A glutamate sits on a helix of our target, a bacterial thiol-disulfide oxidoreductase, with aspartates close on either side. We approach this acidic patch, and the polar loop beside it, with an antibody Fv.

Here is the target: MYAMKSKIIQLFCLLLLFACQKNDIEVFNGSNTNLTKLEGSWVVINYWADWCAPCIKEIPELNEFAHENKDIFVFTFNFDQLDQEDLAPVANKFNIKVPSLVTHPRDIWGIQTPPAVPATFFINPNGELSLSLFRPQTKDALNDILLDLKQAF

Here is the starting binder: VH: QVQLVQSGAEVKKPGSSVKVSCKASGGTSTFYLDHWVRQAPGQGLEYLGYIWGNNGNTNYNEKFKGRVTITADKSTSTAYMELSSLRSEDTAVYYCARDDSSDEDDPRNYWGQGTMVTVSS VL: DVVMTQSPLSLPVTLGQPASISCRSSQSLVDRRGNNKLYWFQQRPGQSPRRLIYKGSNRQSGVPDRFSGSGSGTDFTLKISRVEAEDVGVYYCMQSSKNPRTFGQGTKLEIK

Predicted starting complex, target first:
Amino acid sequence: MYAMKSKIIQLFCLLLLFACQKNDIEVFNGSNTNLTKLEGSWVVINYWADWCAPCIKEIPELNEFAHENKDIFVFTFNFDQLDQEDLAPVANKFNIKVPSLVTHPRDIWGIQTPPAVPATFFINPNGELSLSLFRPQTKDALNDILLDLKQAF
Amino acid sequence: QVQLVQSGAEVKKPGSSVKVSCKASGGTSTFYLDHWVRQAPGQGLEYLGYIWGNNGNTNYNEKFKGRVTITADKSTSTAYMELSSLRSEDTAVYYCARDDSSDEDDPRNYWGQGTMVTVSS
Amino acid sequence: DVVMTQSPLSLPVTLGQPASISCRSSQSLVDRRGNNKLYWFQQRPGQSPRRLIYKGSNRQSGVPDRFSGSGSGTDFTLKISRVEAEDVGVYYCMQSSKNPRTFGQGTKLEIK
């Protein structure tokens, strides 16, 4: 009786501790988060740099794509790995509306750094890389791709 | 151009809490970082933590984790730092400071006038 | 935490003479772009700190050109080419490379 109650109490405490997960993914221009909060949703990650003209031209398309798809997570990631203090002025200059990951995607999902920018990665609701794009995309192209991936999932 | 005005001096008993305000005026930036720093009498500067003005994300010095809460109210352009479970060693001048890095070539740094917090029995 | 070590802690200087303050960090402050995440602040007696130098060597607007910052990686120096009476105060280095941001102990500059 007492040993079973003690084990039930210990299991309940373990479950509570497991449920109290820290927000270890640092985000600029958005709330910090964690893998548990991202799982169950599609995640789109766009790698960019301020010296990358095709990336800069793509930004308005990415902003519109994110605005139209509130049910998924859309992030940018700066290829030069600027911290928030240095990221703020360049994000403002180029009118990036999309939140930026500061924590490196390879540390979150194990994604290999692309050899060039722009690059766009689609991660499925199970946290698995589904598609890698190594060309600038339009909003309409991104929407079509997302629809196809959702249907095949 | 930005002016930071802090709330007035406070005298507190051990075990209580203090909440210091920092009101900003004159700025139009949306991307700024508000810092909280303290200085005990005759001592150096000690970092408490920060809050981003655009999203409210915070980071705290682990020395104060669990005792420091930093918040902001955009509607009043005011940041707050609350320190709980006060001890006599928390007696210090508390400063807010703002980094405005909207222009990479002309970053701005502003400081409030400081708020003396005295913790005594 | 990144430890910031200043020397000297007390610096008596004759008016019109140069002054030099050293700051060492326990780890490199250089980011991937080659920027040093190191800052210098001045605190005059009875006043709030003000930033003099950002990113190792860049002078804030409105700071006299007799102030200069140099160094890279782990070793940084603040120089005042000709000390004036208004330069009396405590000088701090600070790093922003790692959280939490940390200050050096301070260097008190006094006129002999």

Every structure and binding outcome we discuss is computed rather than measured. Numbering is sequential along each chain; binder residues are marked heavy or light, and all others belong to the target.

At the outset, light Lys37 forms salt bridges with that glutamate, Glu85, and with Asp83 and Asp86. Heavy Trp52 rests against the helix, while heavy Asn54, Asn55 and Asn57 hydrogen-bond to the loop from Val27 to Asn32. This design is our running best, and mutations carry forward only when they improve on it.

Carrying leucine in place of heavy Glu104 and serine in place of light Arg32, the binder is predicted to attach less firmly. The original residues lean on Pro89 and Gln81, respectively. Losing that packing may matter, but the variant cannot be placed reliably enough to tell.

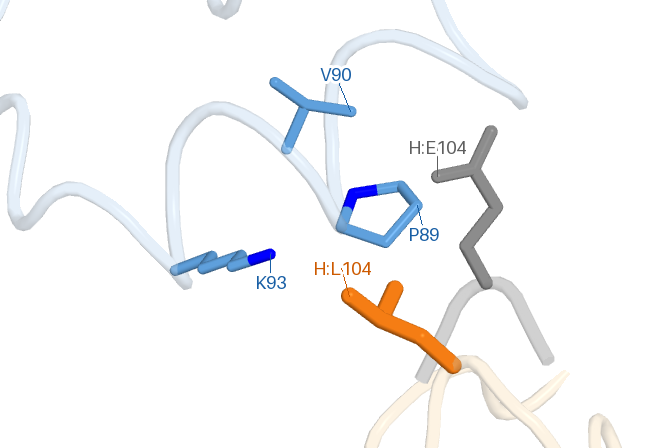
Leucine (orange) in place of heavy Glu104 (gray), with target Pro89, Val90 and Lys93 (blue). Each close-up shows one of several predicted models, with close polar atoms joined by dashes; some don't hold up in repeat predictions, and the text doesn't count them.

The variant with glycine in place of heavy Asn54 and arginine in place of heavy Asn57, set against the running best, is a weaker predicted binder. Both asparagines lie in CDR-H2: the first bonds to Asn29, the second to Asn32 and the loop's backbone. The new pose is uncertain, but glycine has no side chain to offer, and arginine may be too long.

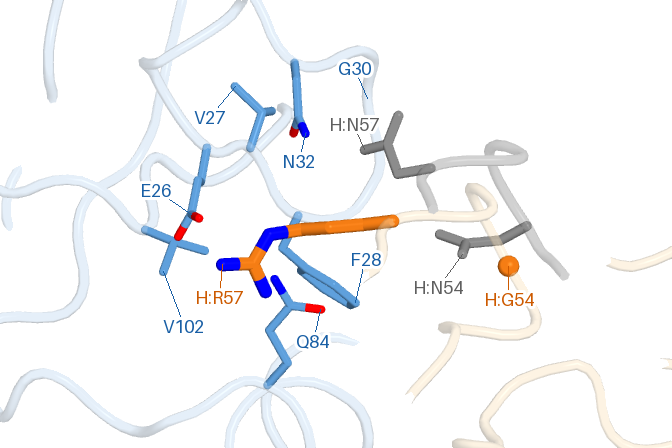
Glycine and arginine at heavy 54 and 57, with target Val27, Gly30 and Asn32.

Against the running best, tyrosine in place of light Arg33 with arginine in place of light Lys37 is predicted to leave a far poorer binder. Both original CDR-L1 residues meet acids, light Arg33 pairing with Asp50 and Asp80. No dependable pose emerges. Tyrosine's lack of charge is a plausible cause, though the bulkier arginine could also contribute.

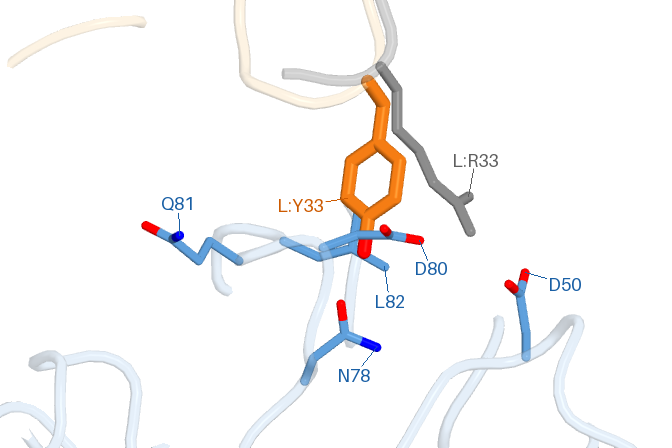
Tyrosine at light 33, laid onto the earlier pose, with target Asp50, Asp80 and Leu82.

With arginine in place of both heavy Asn57 and heavy Ser101, the binder is expected to attach far less firmly. The asparagine holds the loop, and the serine sits against Pro89. Long, charged side chains may crowd these spots, although their placement is unresolved.

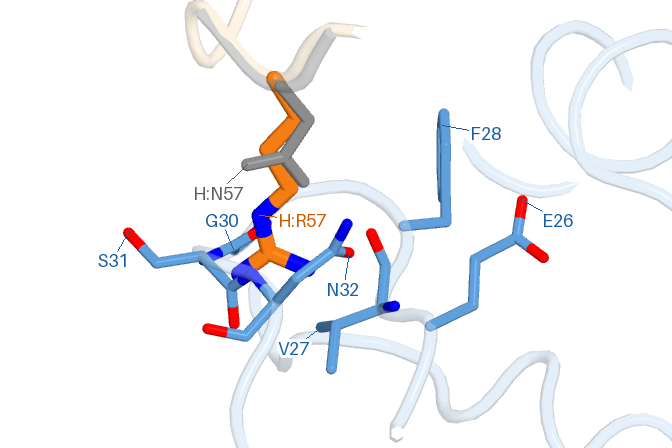
Arginine at heavy 57, laid onto the earlier pose, with target Glu26 through Asn32.

The variant with lysine in place of heavy Trp52 and histidine in place of light Arg33 is modelled as a weaker binder. It gives up a broad ring against Gln84 and Glu85, and a dependable positive charge beside Asp50 and Asp80. Either could hurt, and we have no trustworthy view of the new contacts.

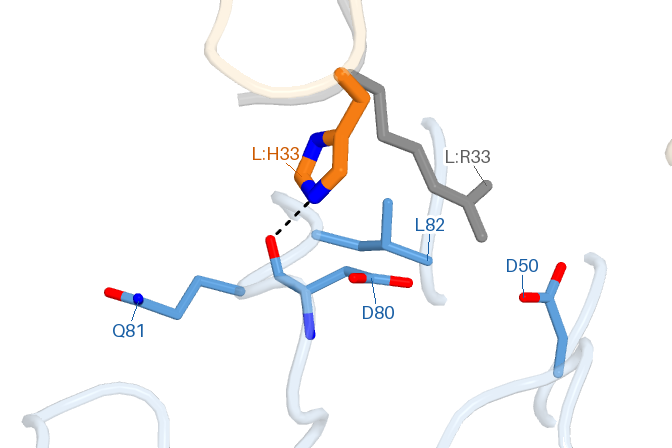
Histidine at light 33, with target Asp50, Asp80, Gln81 and Leu82.

Valine in place of heavy Ser101 with threonine in place of heavy Ser102 is predicted to make a far better binder. Here in CDR-H3, valine keeps the contact with Pro89, while threonine's backbone bonds to Asn92, which its predecessor only grazes. These branched residues may steady the binder's loop, outweighing lost bonds to Gln84, Gly30 and Asp80. Both enter the running best.

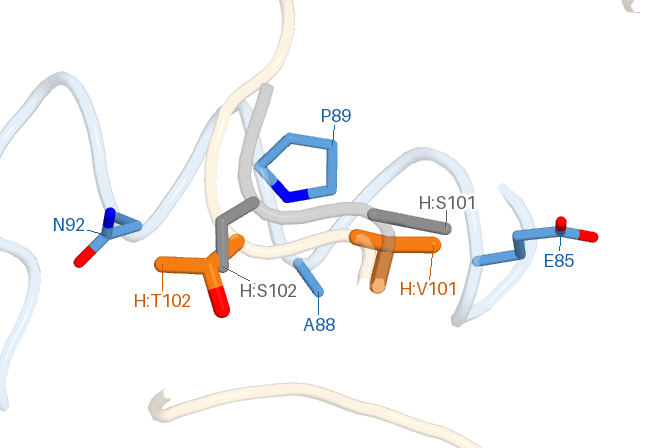
Valine and threonine at heavy 101 and 102, with target Ala88, Pro89 and Asn92.

Carrying lysine in place of heavy Trp52 and valine in place of heavy Glu104, the binder is expected to hold far less firmly. The old residues cover Gln84, Glu85 and Pro89; the new ones cannot be located with confidence. A positive charge may be no substitute for an aromatic face, even beside a glutamate.

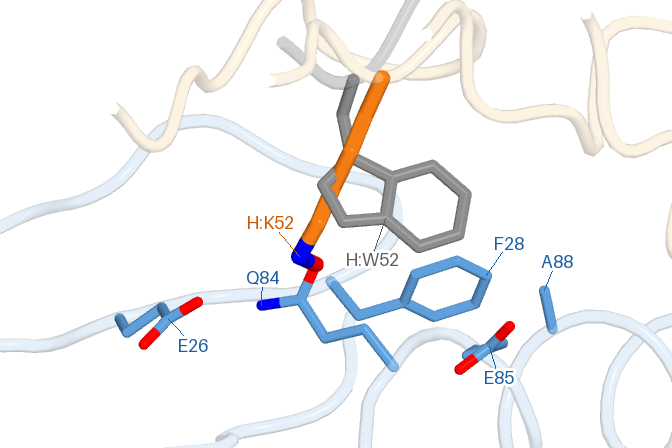
Lysine at heavy 52, with target Phe28, Gln84 and Glu85.

The variant with leucine in place of heavy Gly53 and glycine in place of light Ser96 is a far weaker predicted binder. Neither position makes much contact, before or after. Yet the binder shifts: heavy Phe31 leaves Phe28, Asn29 and Ala88, and heavy Tyr32 settles on Ala88. Removing or adding a glycine may reshape the loops that support the interface.

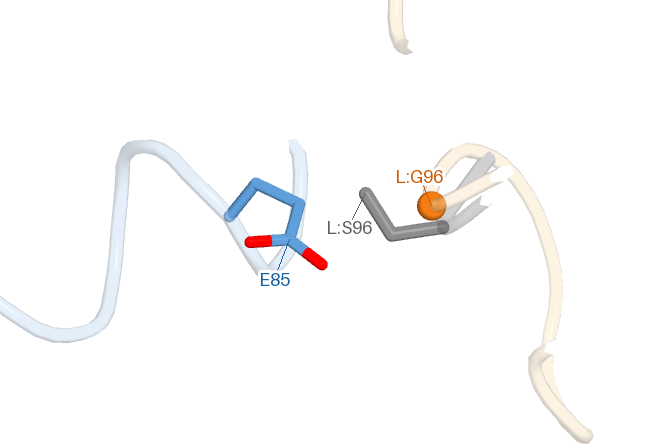
Glycine at light 96, with target Glu85 and the old binder laid onto the new pose.

Against the running best, tyrosine in place of heavy Phe31 with glutamine in place of heavy Asn57 leaves predicted binding about unchanged. The CDR-H1 ring keeps Phe28, Ala88 and Asn92 but loses Asn29. Glutamine preserves the bonds to Val27 and Asn32 and adds one to Gln84. Similar chemistry seems to do similar work, and we keep the running best.

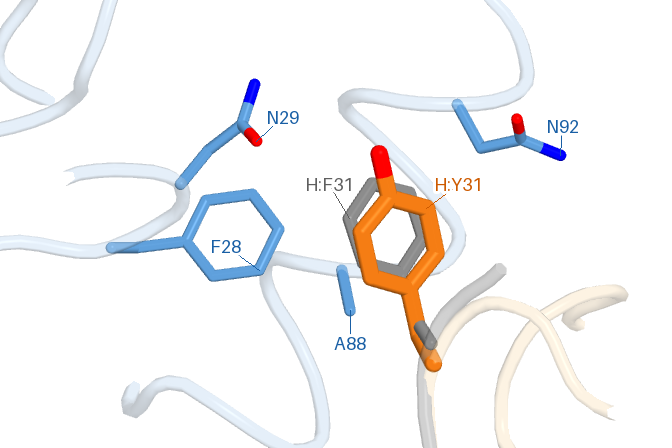
Tyrosine at heavy 31, with target Phe28, Asn29, Ala88 and Asn92.

Carrying tyrosine in place of heavy Phe31 and proline in place of heavy Asp103, the binder is predicted to attach more firmly. Tyrosine packs as it did a moment ago, and proline, like the aspartate, only brushes Pro89. CDR-H2 regains hydrogen bonds to Gln84 and Gly30, while heavy Thr102 loses its bond to Asn92. Proline may stiffen CDR-H3 or usefully remove a negative charge, but neither mutation is tested alone. Both carry forward.

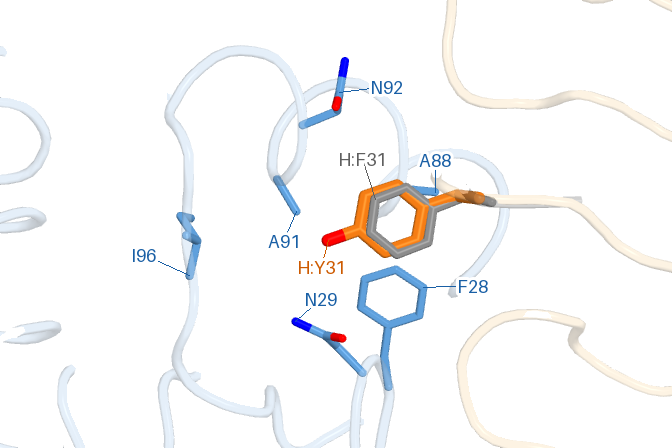
Tyrosine at heavy 31, with target Phe28, Ala88, Ala91 and Asn92.

The variant with serine in place of heavy Asn55, set against the running best, is a far stronger predicted binder. Serine stays against Gly30 but gives up the hydrogen bond to its backbone. Meanwhile, heavy Asn54 gains a bond to Asn29, and heavy Thr30 one to Asn92. The smaller side chain may let its neighbours seat better. This becomes the running best.

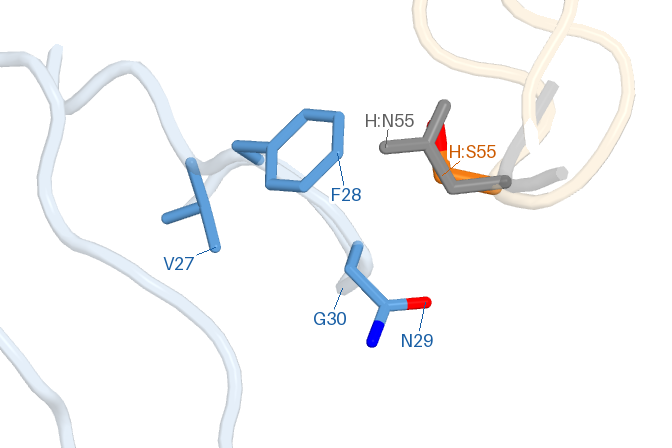
Serine at heavy 55, with target Val27 through Gly30.

Leucine in place of heavy Trp52 with arginine in place of heavy Glu104 is predicted to leave a far poorer binder. Tryptophan by now spans Phe28, Gln84, Glu85 and Ala88; leucine reaches only Gln84, without the hydrogen bond. Arginine keeps Pro89 and pairs with Asp50, but approaches the like-charged Lys93. Even another salt bridge, to Glu85, apparently cannot offset the lost packing and lost bonds to Asn29 and Asn92.

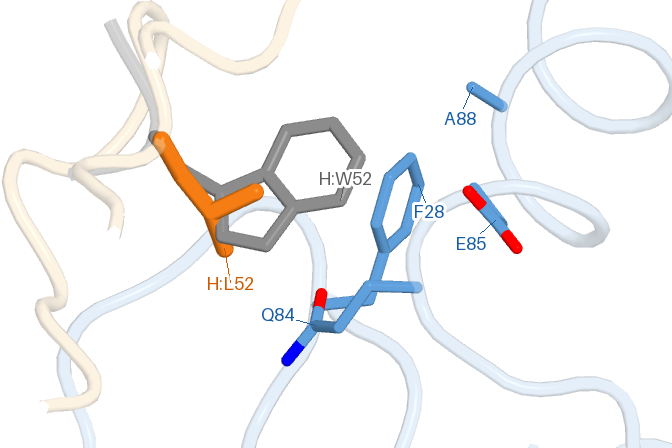
Leucine at heavy 52, with target Phe28, Gln84, Glu85 and Ala88.

With asparagine in place of heavy Trp52 and leucine in place of heavy Ser55, the binder is expected to attach far less firmly. Lacking a reliable pose, we can only infer that asparagine is too small to cover the helix, or leucine too bulky beside Gly30.

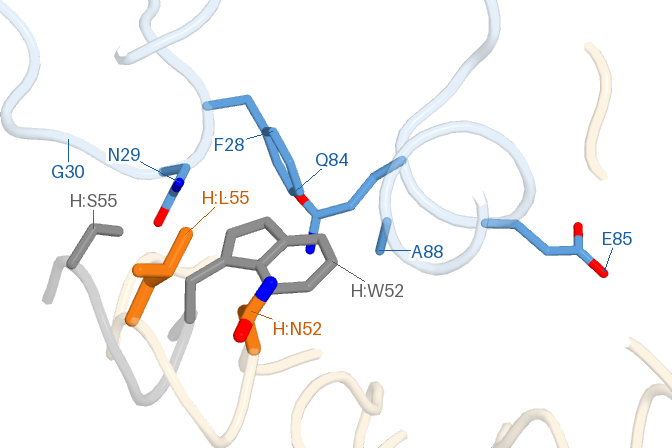
Asparagine and leucine at heavy 52 and 55, with target Phe28, Gly30, Gln84 and Glu85.

The variant with arginine in place of heavy Tyr50 and serine in place of heavy Asn57 is computed to be a weaker binder. Arginine, like tyrosine, merely skims Glu26 and Gln84. Serine seems too short to make the asparagine's bonds to Val27, Gly30 and Asn32, and heavy Tyr31 also loses a bond to Asn29.

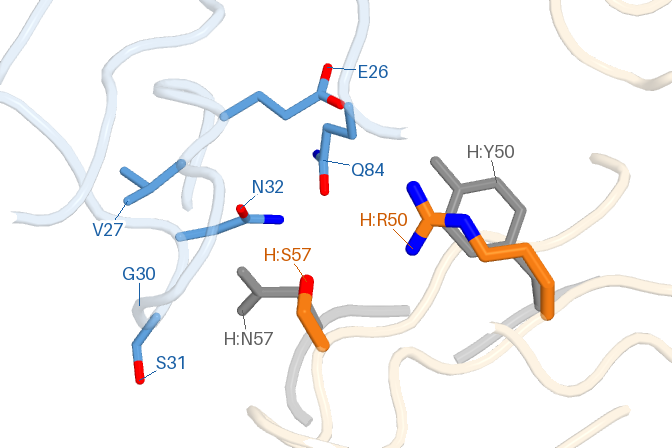
Arginine and serine at heavy 50 and 57, with target Glu26, Val27, Gly30, Asn32 and Gln84.

Against the running best, glycine in place of heavy Leu33 with tyrosine in place of heavy Asn57 is predicted to give a far poorer binder. Glycine abandons the packing against Glu85, and tyrosine trades the loop's hydrogen bonds for contact with Gln84. Contacts with Asn29 and Asn92 also go, losses that seem to outweigh light Lys37's regained bridge to Glu85.

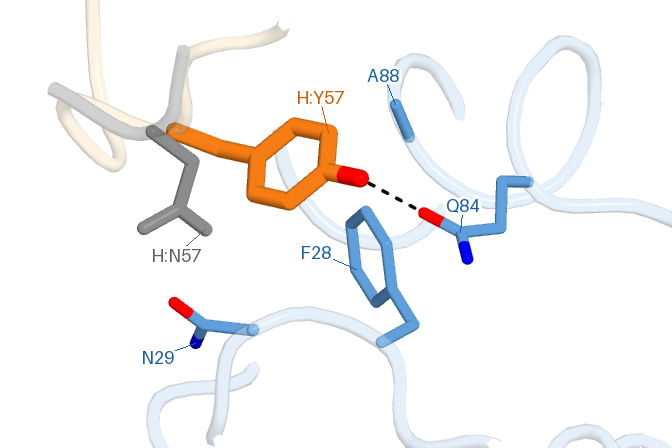
Tyrosine at heavy 57, with target Phe28, Asn29 and Gln84, and the old binder laid onto the new pose.

Carrying leucine in place of heavy Thr102, the binder is predicted to attach less firmly. Both side chains rest on Asn92, so that contact does not explain it. The extra bulk may nudge the heavy chain, since heavy Thr30 and Asn54 lose their hydrogen bonds and heavy Trp52 loses Phe28.

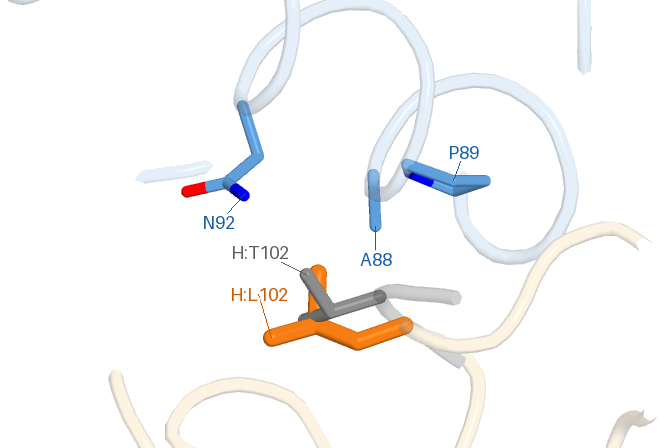
Leucine at heavy 102, with target Ala88, Pro89 and Asn92.

Our best design overall therefore carries heavy Tyr31, Ser55, Val101, Thr102 and Pro103. It is predicted to bind far better than the start, with a confidently modelled interface.

Here is its sequence: VH: QVQLVQSGAEVKKPGSSVKVSCKASGGTSTYYLDHWVRQAPGQGLEYLGYIWGNSGNTNYNEKFKGRVTITADKSTSTAYMELSSLRSEDTAVYYCARDDVTPEDDPRNYWGQGTMVTVSS VL: DVVMTQSPLSLPVTLGQPASISCRSSQSLVDRRGNNKLYWFQQRPGQSPRRLIYKGSNRQSGVPDRFSGSGSGTDFTLKISRVEAEDVGVYYCMQSSKNPRTFGQGTKLEIK

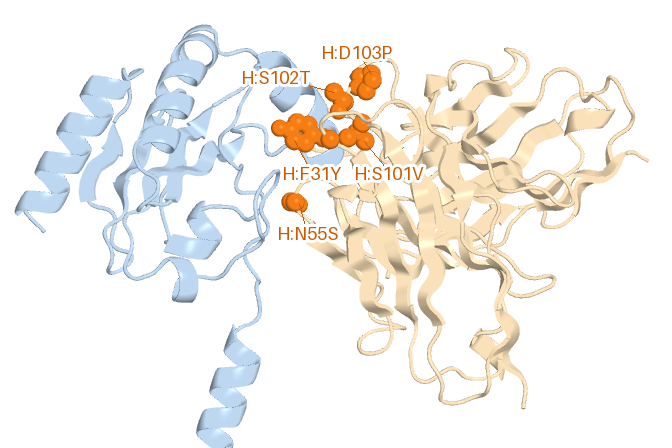
The final complex, with the target pale blue, the binder pale orange and the changed side chains as orange spheres.

So what does this target want? The predictions favor aromatic faces between its loop and helix: tryptophan at heavy 52 over Gln84 and Glu85, and a ring at heavy 31 against Phe28, Ala88 and Asn92. Along the loop, they favor hydrogen-bonding amides at heavy 54 and 57, with a small serine at heavy 55. Near Pro89 and Asn92, they favor compact valine, threonine and proline at heavy 101 to 103. Opposite the acids they favor positive charge, with light Arg33 meeting Asp50 and Asp80, light Lys37 and Lys55 sharing Asp86, and light Arg101 meeting Glu85.

They discourage leucine at heavy 102 and, on the less direct evidence of paired mutations, replacing heavy Trp52, losing the amide at heavy 57, removing the charge at light 33, or disturbing supporting residues such as heavy Gly53.